# Reading a Minibinder's Interface with a Ferredoxin Domain

The target, a 2Fe-2S ferredoxin-type domain-containing protein: MPTITAQGRTIDCESGANLRQVLLKNGIDLYNGGSTVINCRGIGTCGTCSVEIEGDVSEMDWREKARLSLPPHNPEKSRRLACQVRVLGDIRVTKHGGFWGQEDTVQWKPET

The starting design, a 90-residue minibinder: SDEMIVIIITSLIHAAAAGDKETARELIKVLEKFGDEEEQVDIGLDILKSMDEEIAKKAVKMLKEIAEEGGISPKMAKVVLKIYEKYENS

Here is the predicted structure of the unmutated complex.
């Protein structure tokens, strides 16, 4: 079973599980501030569920790439939209600061 | 394409609802490159009608403010105001 390390927790999930759903089910603070309420609820068009991921996940499609190339995101920063990610192996997740998770600052790390 | 317009407008509406005028202005500039006025207005209205009413109301209020304050082209100010007016009358 793949393991997710996020915000100081280790979570087991099935291979192919939707990352947004697993994180929310397990009480992980995926959204920052007002985006907890103001989000597209996993459709993948708003960009607020962004995280940084190390490990084995599904590849990006063009729609996710497009959203992550639009303001306020920077395509050079290798973010993923958690609602568009299937977990394929062990991963470590970092949430960044800002309403969208767009900042270089860190909100939480895999271990904290 | 319509898919790019949807992505840009959804992002714009969320930025406006969050009160992030700078991000909203940048997304309006990007939107200007995609579709014509009719497509932009029609898709914008459809997205606003499909979302939570309280969030949509925050977004349109902020979009109206942006169009009135400036920092976007006159062409896009017209589009934004049309979206606002049609939403208010629907």
């Amino acid at each position: 079973m793949p393991t997710i390390t996020a915000q100081g927790r280790t979570i087991d999930c099935e291979s192919g599980a939707n990352l947004r759903q697993v994180l929310l089910k397990n009480g992980i603070d995926l959204y920052n501030g007002g985006s907890t309420v103001i989000n597209c609820r996993g459709i993948g068009t708003c960009g607020t569920c962004s995280v940084e991921i190390e490990g084995d996940v599904s590849e990006m499609d063009w729609r996710e790439k497009a959203r992550l190339s639009l303001p306020p995101h920077n395509p050079e920063k290798s973010r993923r939209l958690a609602c568009q990610v299937r977990v394929l192996g062990d991963i470590r997740v970092t949430k960044h600061g800002g309403f969208w998770g767009q900042e270089d600052t860190v909100q939480w790390k895999p271990e904290t | 394409s319509d898919e790019m317009i949807v992505i840009i407008i959804t992002s714009l509406i969320h930025a406006a609802a969050a009160g992030d005028k700078e991000t909203a202005r940048e997304l309006i500039k990007v939107l200007e490159k995609f579709g014509d006025e009719e497509e932009q207005v029609d898709i914008g209205l459809d997205i606003l009608k499909s979302m939570d009413e309280e969030i949509a109301k925050k977004a349109v209020k902020m979009l109206k403010e942006i169009a009135e304050e400036g920092g976007i082209s006159p062409k896009m100010a017209k589009v934004v105001l049309k979206i606002y007016e049609k939403y208010e009358n629907s």

The site on the target combined a helix carrying W62, R63 and R67 with loops presenting I38 to C40, T45, C46, L70 to P72, F99 and W100. The binder laid its first helix across this surface, from E3 to A18. Its second helix met the target's P71 and P72, and I55 in its fourth helix reached target I38. All structures and outcomes here were computed rather than measured, with effects on binding inferred from models of the complex.

Each variant carried mutations in the binder and was compared with the parent sequence, the best design up to that point.

## 1. E3→K and A18→K

Placing two lysines in helix 1, E3→K and A18→K, was predicted to impair binding greatly. E3 had rested against target W62 and formed a salt bridge with target R63; K3 lost the bridge and only grazed W62. K18 kept alanine's contact with target F99. Charge repulsion near R63 and a charged group beside F99 were both plausible costs, but the variant could not separate them.

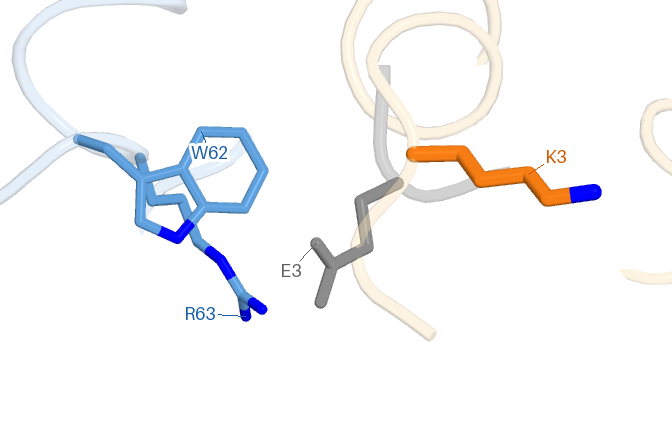
Binder mutation E3→K near target W62 and R63, with the old side chain gray, the new one orange and target residues blue. Each close-up shows one of several predicted models, with close polar atoms joined by dashes; the text counts only contacts that most of the models share.

## 2. V30→I and S50→D

Together, V30→I and S50→D were predicted to improve binding. In helix 2, V30 had scarcely reached target L70 and P71, whereas isoleucine, one carbon larger, settled against both. Position 50, in helix 3, had no stable target contact before or after. Better hydrophobic packing was a likely explanation, although neither mutation was tested alone. Both were carried forward.

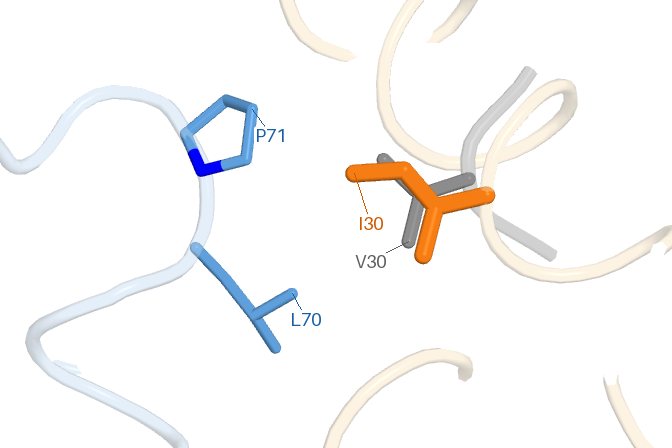
V30→I beside target L70 and P71.

## 3. H14→K

The mutation H14→K was predicted to impair binding severely. From helix 1, histidine had nestled against target I38, N39 and C46. Lysine kept these neighbors, reached target W100 and hydrogen-bonded to the backbone of I38 and N39, while binder L27 lost touch with target P71. The added contacts did not explain the outcome; perhaps a flexible, charged chain suited this spot less well than a compact ring.

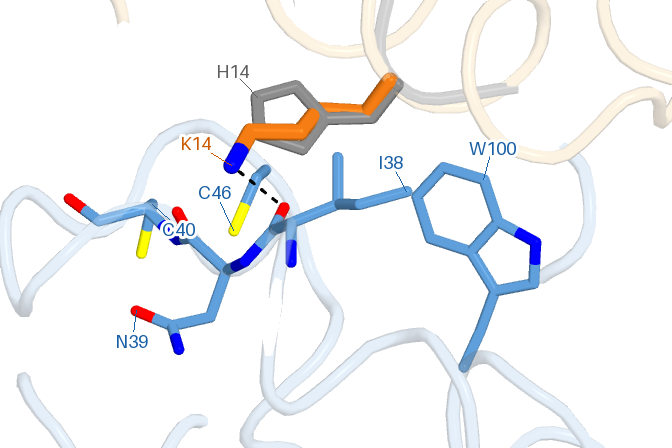
H14→K among target I38, N39, C40, C46 and W100.

## 4. E3→W and H14→L

Combining E3→W with H14→L was predicted to impair binding greatly. W3 extended the contact with target W62 to target T45 and R63, and L14 exchanged target N39 for W100. Nearby, binder M4 lost target A66 and L70, and binder I7 lost target W62. The bulky tryptophan may have unseated the start of helix 1, or losing histidine's ring may have been the main cost.

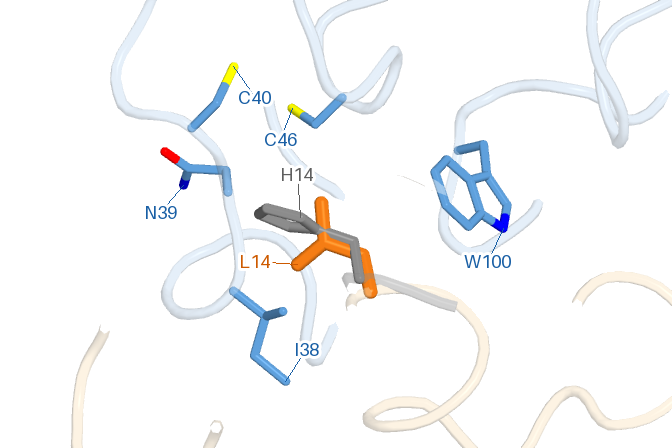
H14→L with target I38, N39, C40, C46 and W100.

## 5. S11→D and L27→W

With S11→D in helix 1 and L27→W in helix 2, binding was predicted to be severely impaired. S11 had hydrogen-bonded to target R67 and the backbone of target T45, while L27 had lain against target P71. The variant could not be placed reliably on the target, so its new contacts were unknown.

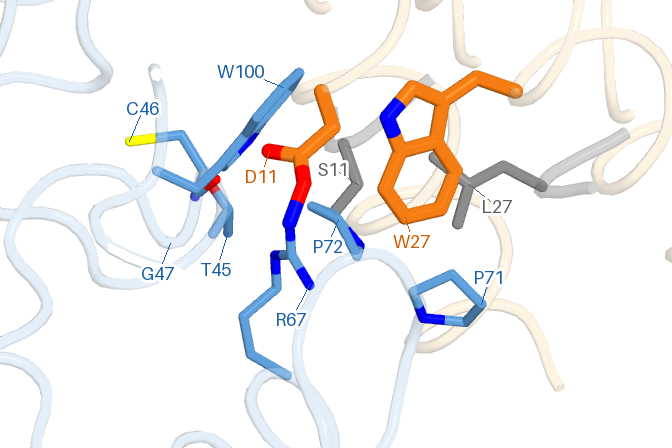
S11→D and L27→W near target residues including T45, R67, P71 and W100.

## 6. S11→D and D20→I

Pairing S11→D with the loop mutation D20→I was predicted to impair binding. D11 formed a salt bridge with target R67 and a hydrogen bond to target W100, but lost serine's bond to the target T45 backbone. I20 added target F99 to an existing W100 contact, while binder M4 and I7 lost contacts. Unlike serine, a charged aspartate cannot donate a side-chain hydrogen bond, which may have mattered in both D11 variants, though neither isolated it.

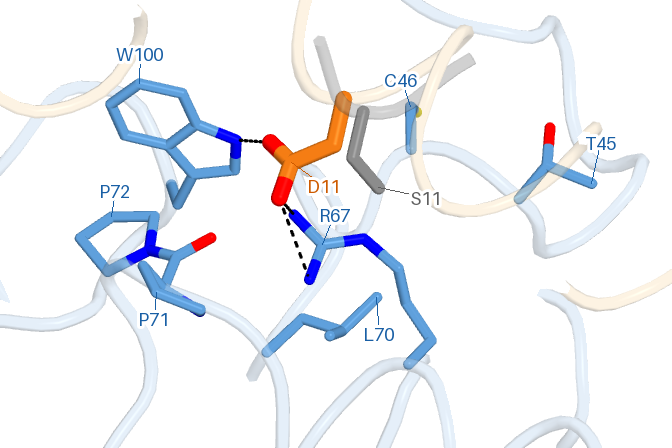
S11→D near target residues including T45, C46, R67 and W100.

## 7. T10→S

T10→S, in helix 1, was predicted to improve binding greatly. Threonine had leaned against target T45 and C46. Serine gave up C46 but stayed against T45 and hydrogen-bonded to it, and the backbone of binder D50 gained a hydrogen bond to target R41. Removing a methyl group probably let the hydroxyl find a better position against the target loop. The mutation joined the parent sequence.

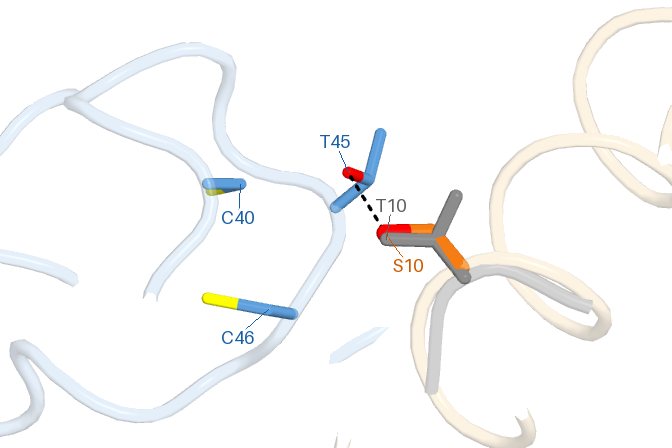
T10→S beside target C40, T45 and C46.

## 8. E22→R

The charge reversal E22→R left predicted binding about the same. Neither side chain at this helix 2 position made lasting contact with the target, which probably explained the indifference. The parent sequence kept E22.

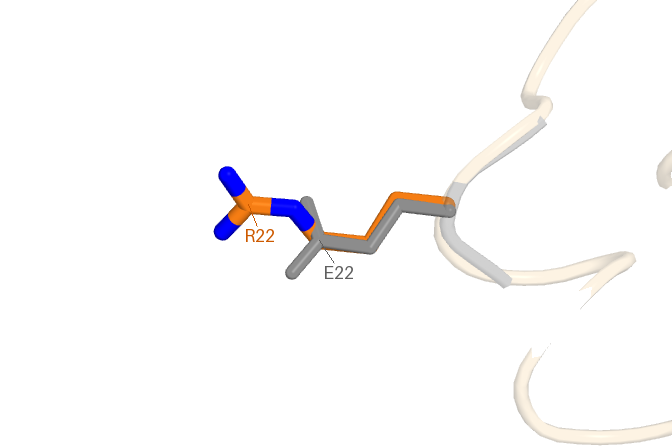
E22→R, with no target residue close enough to draw.

## 9. E26→R

E26→R was predicted to have little effect on binding and was not retained. This helix 2 position touched target P71 before and after. Glutamate and arginine both have a flexible hydrocarbon stem that can lie against proline, so the charge at the tip may have been unimportant.

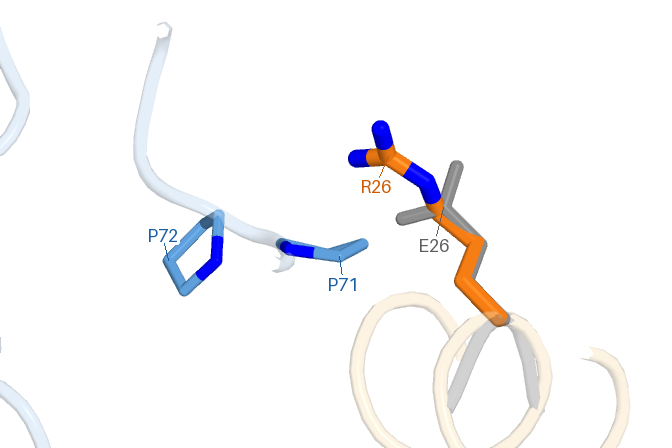
E26→R next to target P71 and P72.

## 10. M4→A and A18→D

The helix 1 mutations M4→A and A18→D were predicted to impair binding sharply. Methionine had covered target A66 and L70, whereas alanine merely brushed target W62. D18 stayed against target F99, but binder T23 lost target P72 and binder L27 lost target P71. Reduced hydrophobic packing and a carboxylate beside a nonpolar ring could each have contributed.

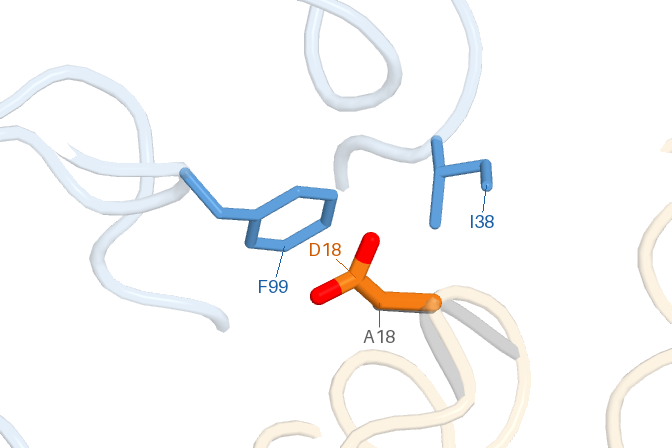
A18→D near target I38 and F99.

## 11. A15→M

A large impairment of binding was predicted for A15→M. In helix 1, alanine had sat against target W100; methionine kept that contact and also reached target P72. Binder I7 and A18 gained contacts, while the binder D50 backbone lost its hydrogen bond to target R41. The longer side chain may have crowded a space that alanine already filled, touching more residues but fitting less well.

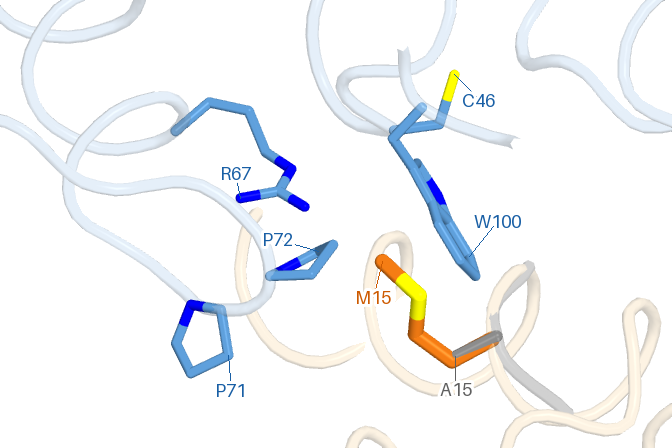
A15→M among target C46, R67, P71, P72 and W100.

## 12. A18→Q and D50→Y

Introducing A18→Q and D50→Y was predicted to impair binding greatly. Q18 still met target F99, but Y50 had no stable partner, losing the backbone hydrogen bond and salt bridge that D50 by then made with target R41. Either mutation could have been responsible. All three variants with a larger, polar residue at position 18 had fared poorly, though each carried a second mutation.

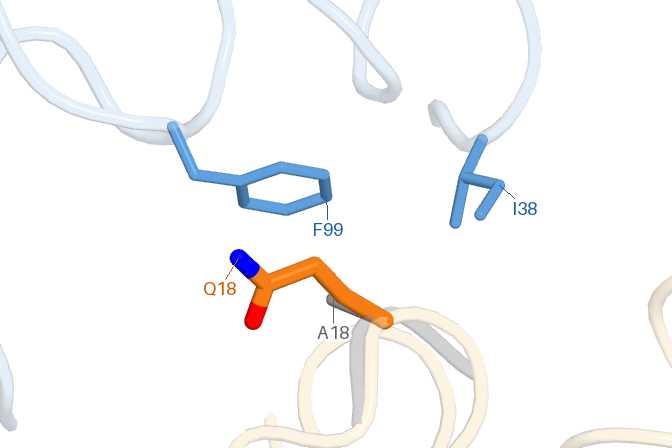
A18→Q beside target I38 and F99.

## 13. A15→S and D50→E

Binding was predicted to be impaired by A15→S together with D50→E. S15 remained against target W100, while E50 lost the links to target R41 despite keeping the negative charge. A hydroxyl may have suited the tryptophan surface less well than alanine's methyl, but its effect was not isolated.

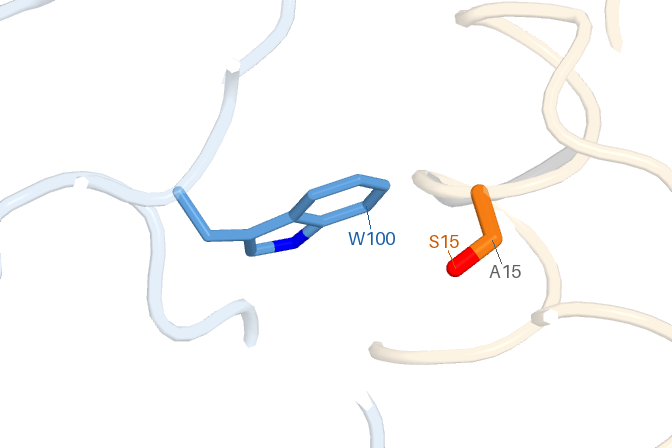
A15→S next to target W100.

## 14. I8→Y and D20→W

Two aromatic substitutions, I8→Y and D20→W, were predicted to impair binding severely. In the parent sequence, I8 of helix 1 met target L70, and the loop residue D20 met target W100. The variant had no dependable modelled arrangement on the target, so crowding by the larger rings remained only a guess.

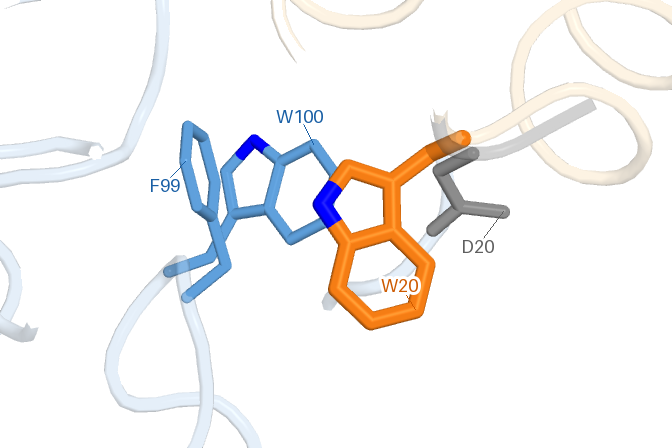
D20→W near target F99 and W100.

## 15. A17→V

On its own, A17→V was predicted to impair binding greatly. Both side chains touched target I38, but with valine, binder H14 lost target C40 and the binder D50 backbone lost its bond to target R41. The branched side chain may have held helix 1 away from this target loop.

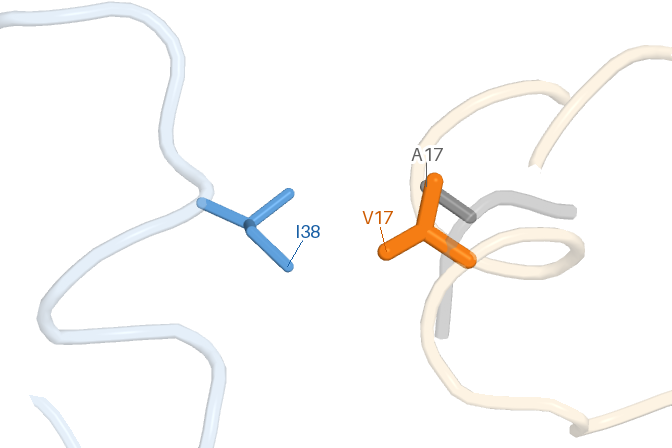
A17→V beside target I38.

## 16. D50→N

Predicted binding was essentially unchanged by D50→N, and the parent sequence kept aspartate. Asparagine lost both the salt bridge and the backbone hydrogen bond to target R41, so these appeared dispensable. This suggested that losing R41 alone did not explain the earlier impairments, and it pointed toward A18→Q and A15→S without clearing tyrosine or glutamate at position 50.

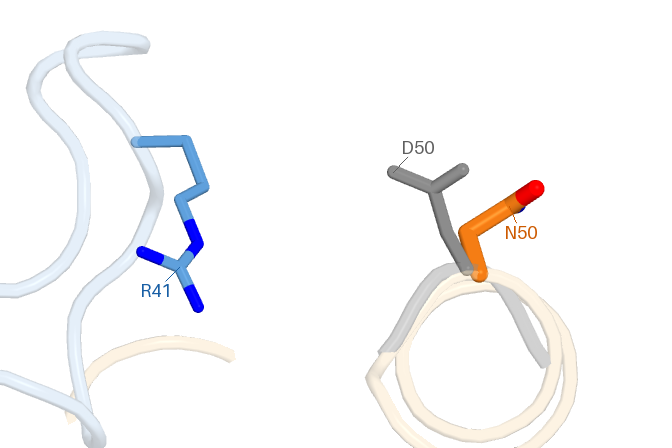
D50→N near target R41.

## 17. K21→E and D42→N

K21→E in helix 2 and D42→N in helix 3 were together predicted neither to improve nor to impair binding appreciably. Neither position engaged the target consistently, before or after, and the pair was not kept.

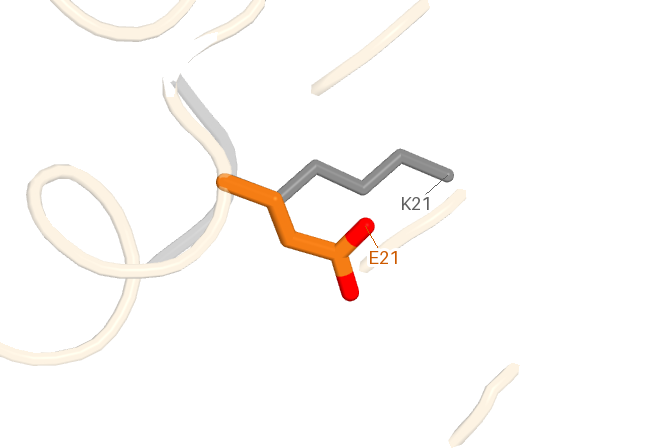
K21→E, with no target residue near enough to show.

## 18. I5→V and F34→Y

The conservative pair I5→V and F34→Y made little difference to predicted binding. These positions, in helix 1 and a loop, lacked persistent target contacts in both designs. The parent sequence stayed as it was.

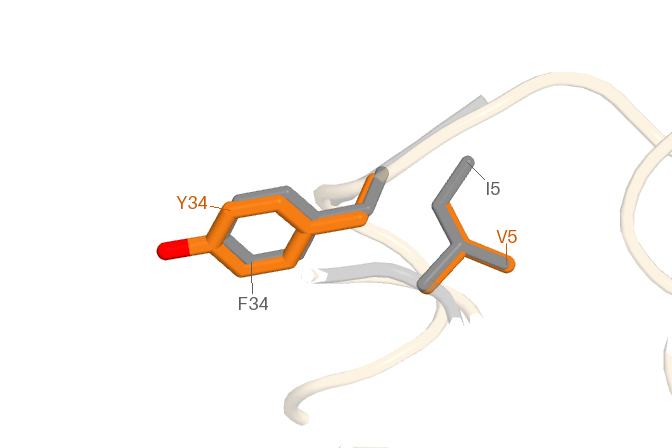
I5→V and F34→Y, with no target residue within drawing range.

## 19. E26→Y

E26→Y was predicted to impair binding. Tyrosine touched target P71 just as glutamate had, so the contacts offered no explanation. Since arginine had been tolerated here, the rigid ring was a likelier cause than the loss of negative charge.

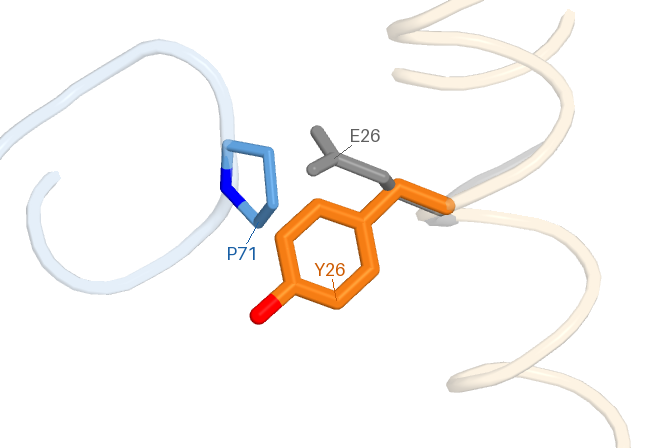
E26→Y beside target P71.

## The final design

The best design overall was variant 7: SDEMIVIIISSLIHAAAAGDKETARELIKILEKFGDEEEQVDIGLDILKDMDEEIAKKAVKMLKEIAEEGGISPKMAKVVLKIYEKYENS

It carried T10→S, V30→I and S50→D, which together were predicted to improve binding greatly over the starting design. Its interface was modelled with confidence.

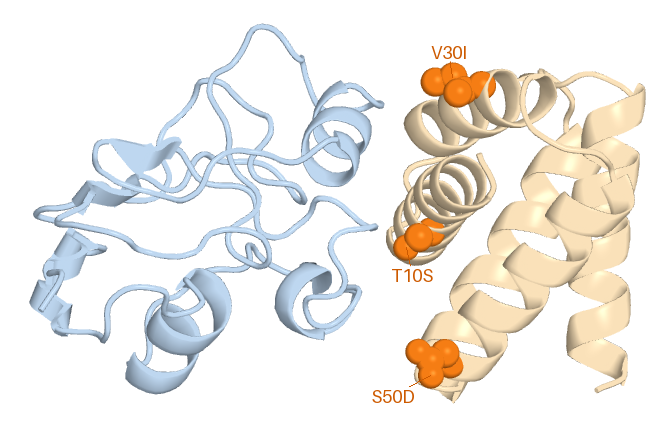
The whole final complex, with the target pale blue, the binder pale orange and side chains that differ from the start as orange spheres.

## What this target wants from a binder

The predictions favored a closely seated first helix with small polar side chains at its center. Binder S10 hydrogen-bonded to target T45, and binder S11 to target R67 and the T45 backbone. Histidine was favored at binder position 14, against target I38, N39, C40 and C46. Alanine fared best at binder positions 15, 17 and 18, facing target W100, I38 and F99 respectively, although the evidence at 18 came only from paired mutations.

Around this center, the favored design was mostly hydrophobic: binder M4, I8, L27 and I30 covered the patch formed by target A66, L70 and P71, while binder I7 lay along target R63 and R67. Binder E3 supplied a negative charge for target R63. Binder position 26 accepted a flexible side chain of either charge, the link from binder D50 to target R41 appeared optional, and variants altered only away from the interface changed little.

The predictions argued against methionine at binder position 15, valine at 17, lysine at 14 and tyrosine at 26. Less directly, they disfavored aspartate at 11, larger polar residues at 18 and new bulky aromatics at the interface. Several disfavored variants gained hydrogen bonds or a salt bridge, so a close fit seemed to matter more to predicted binding than additional contacts.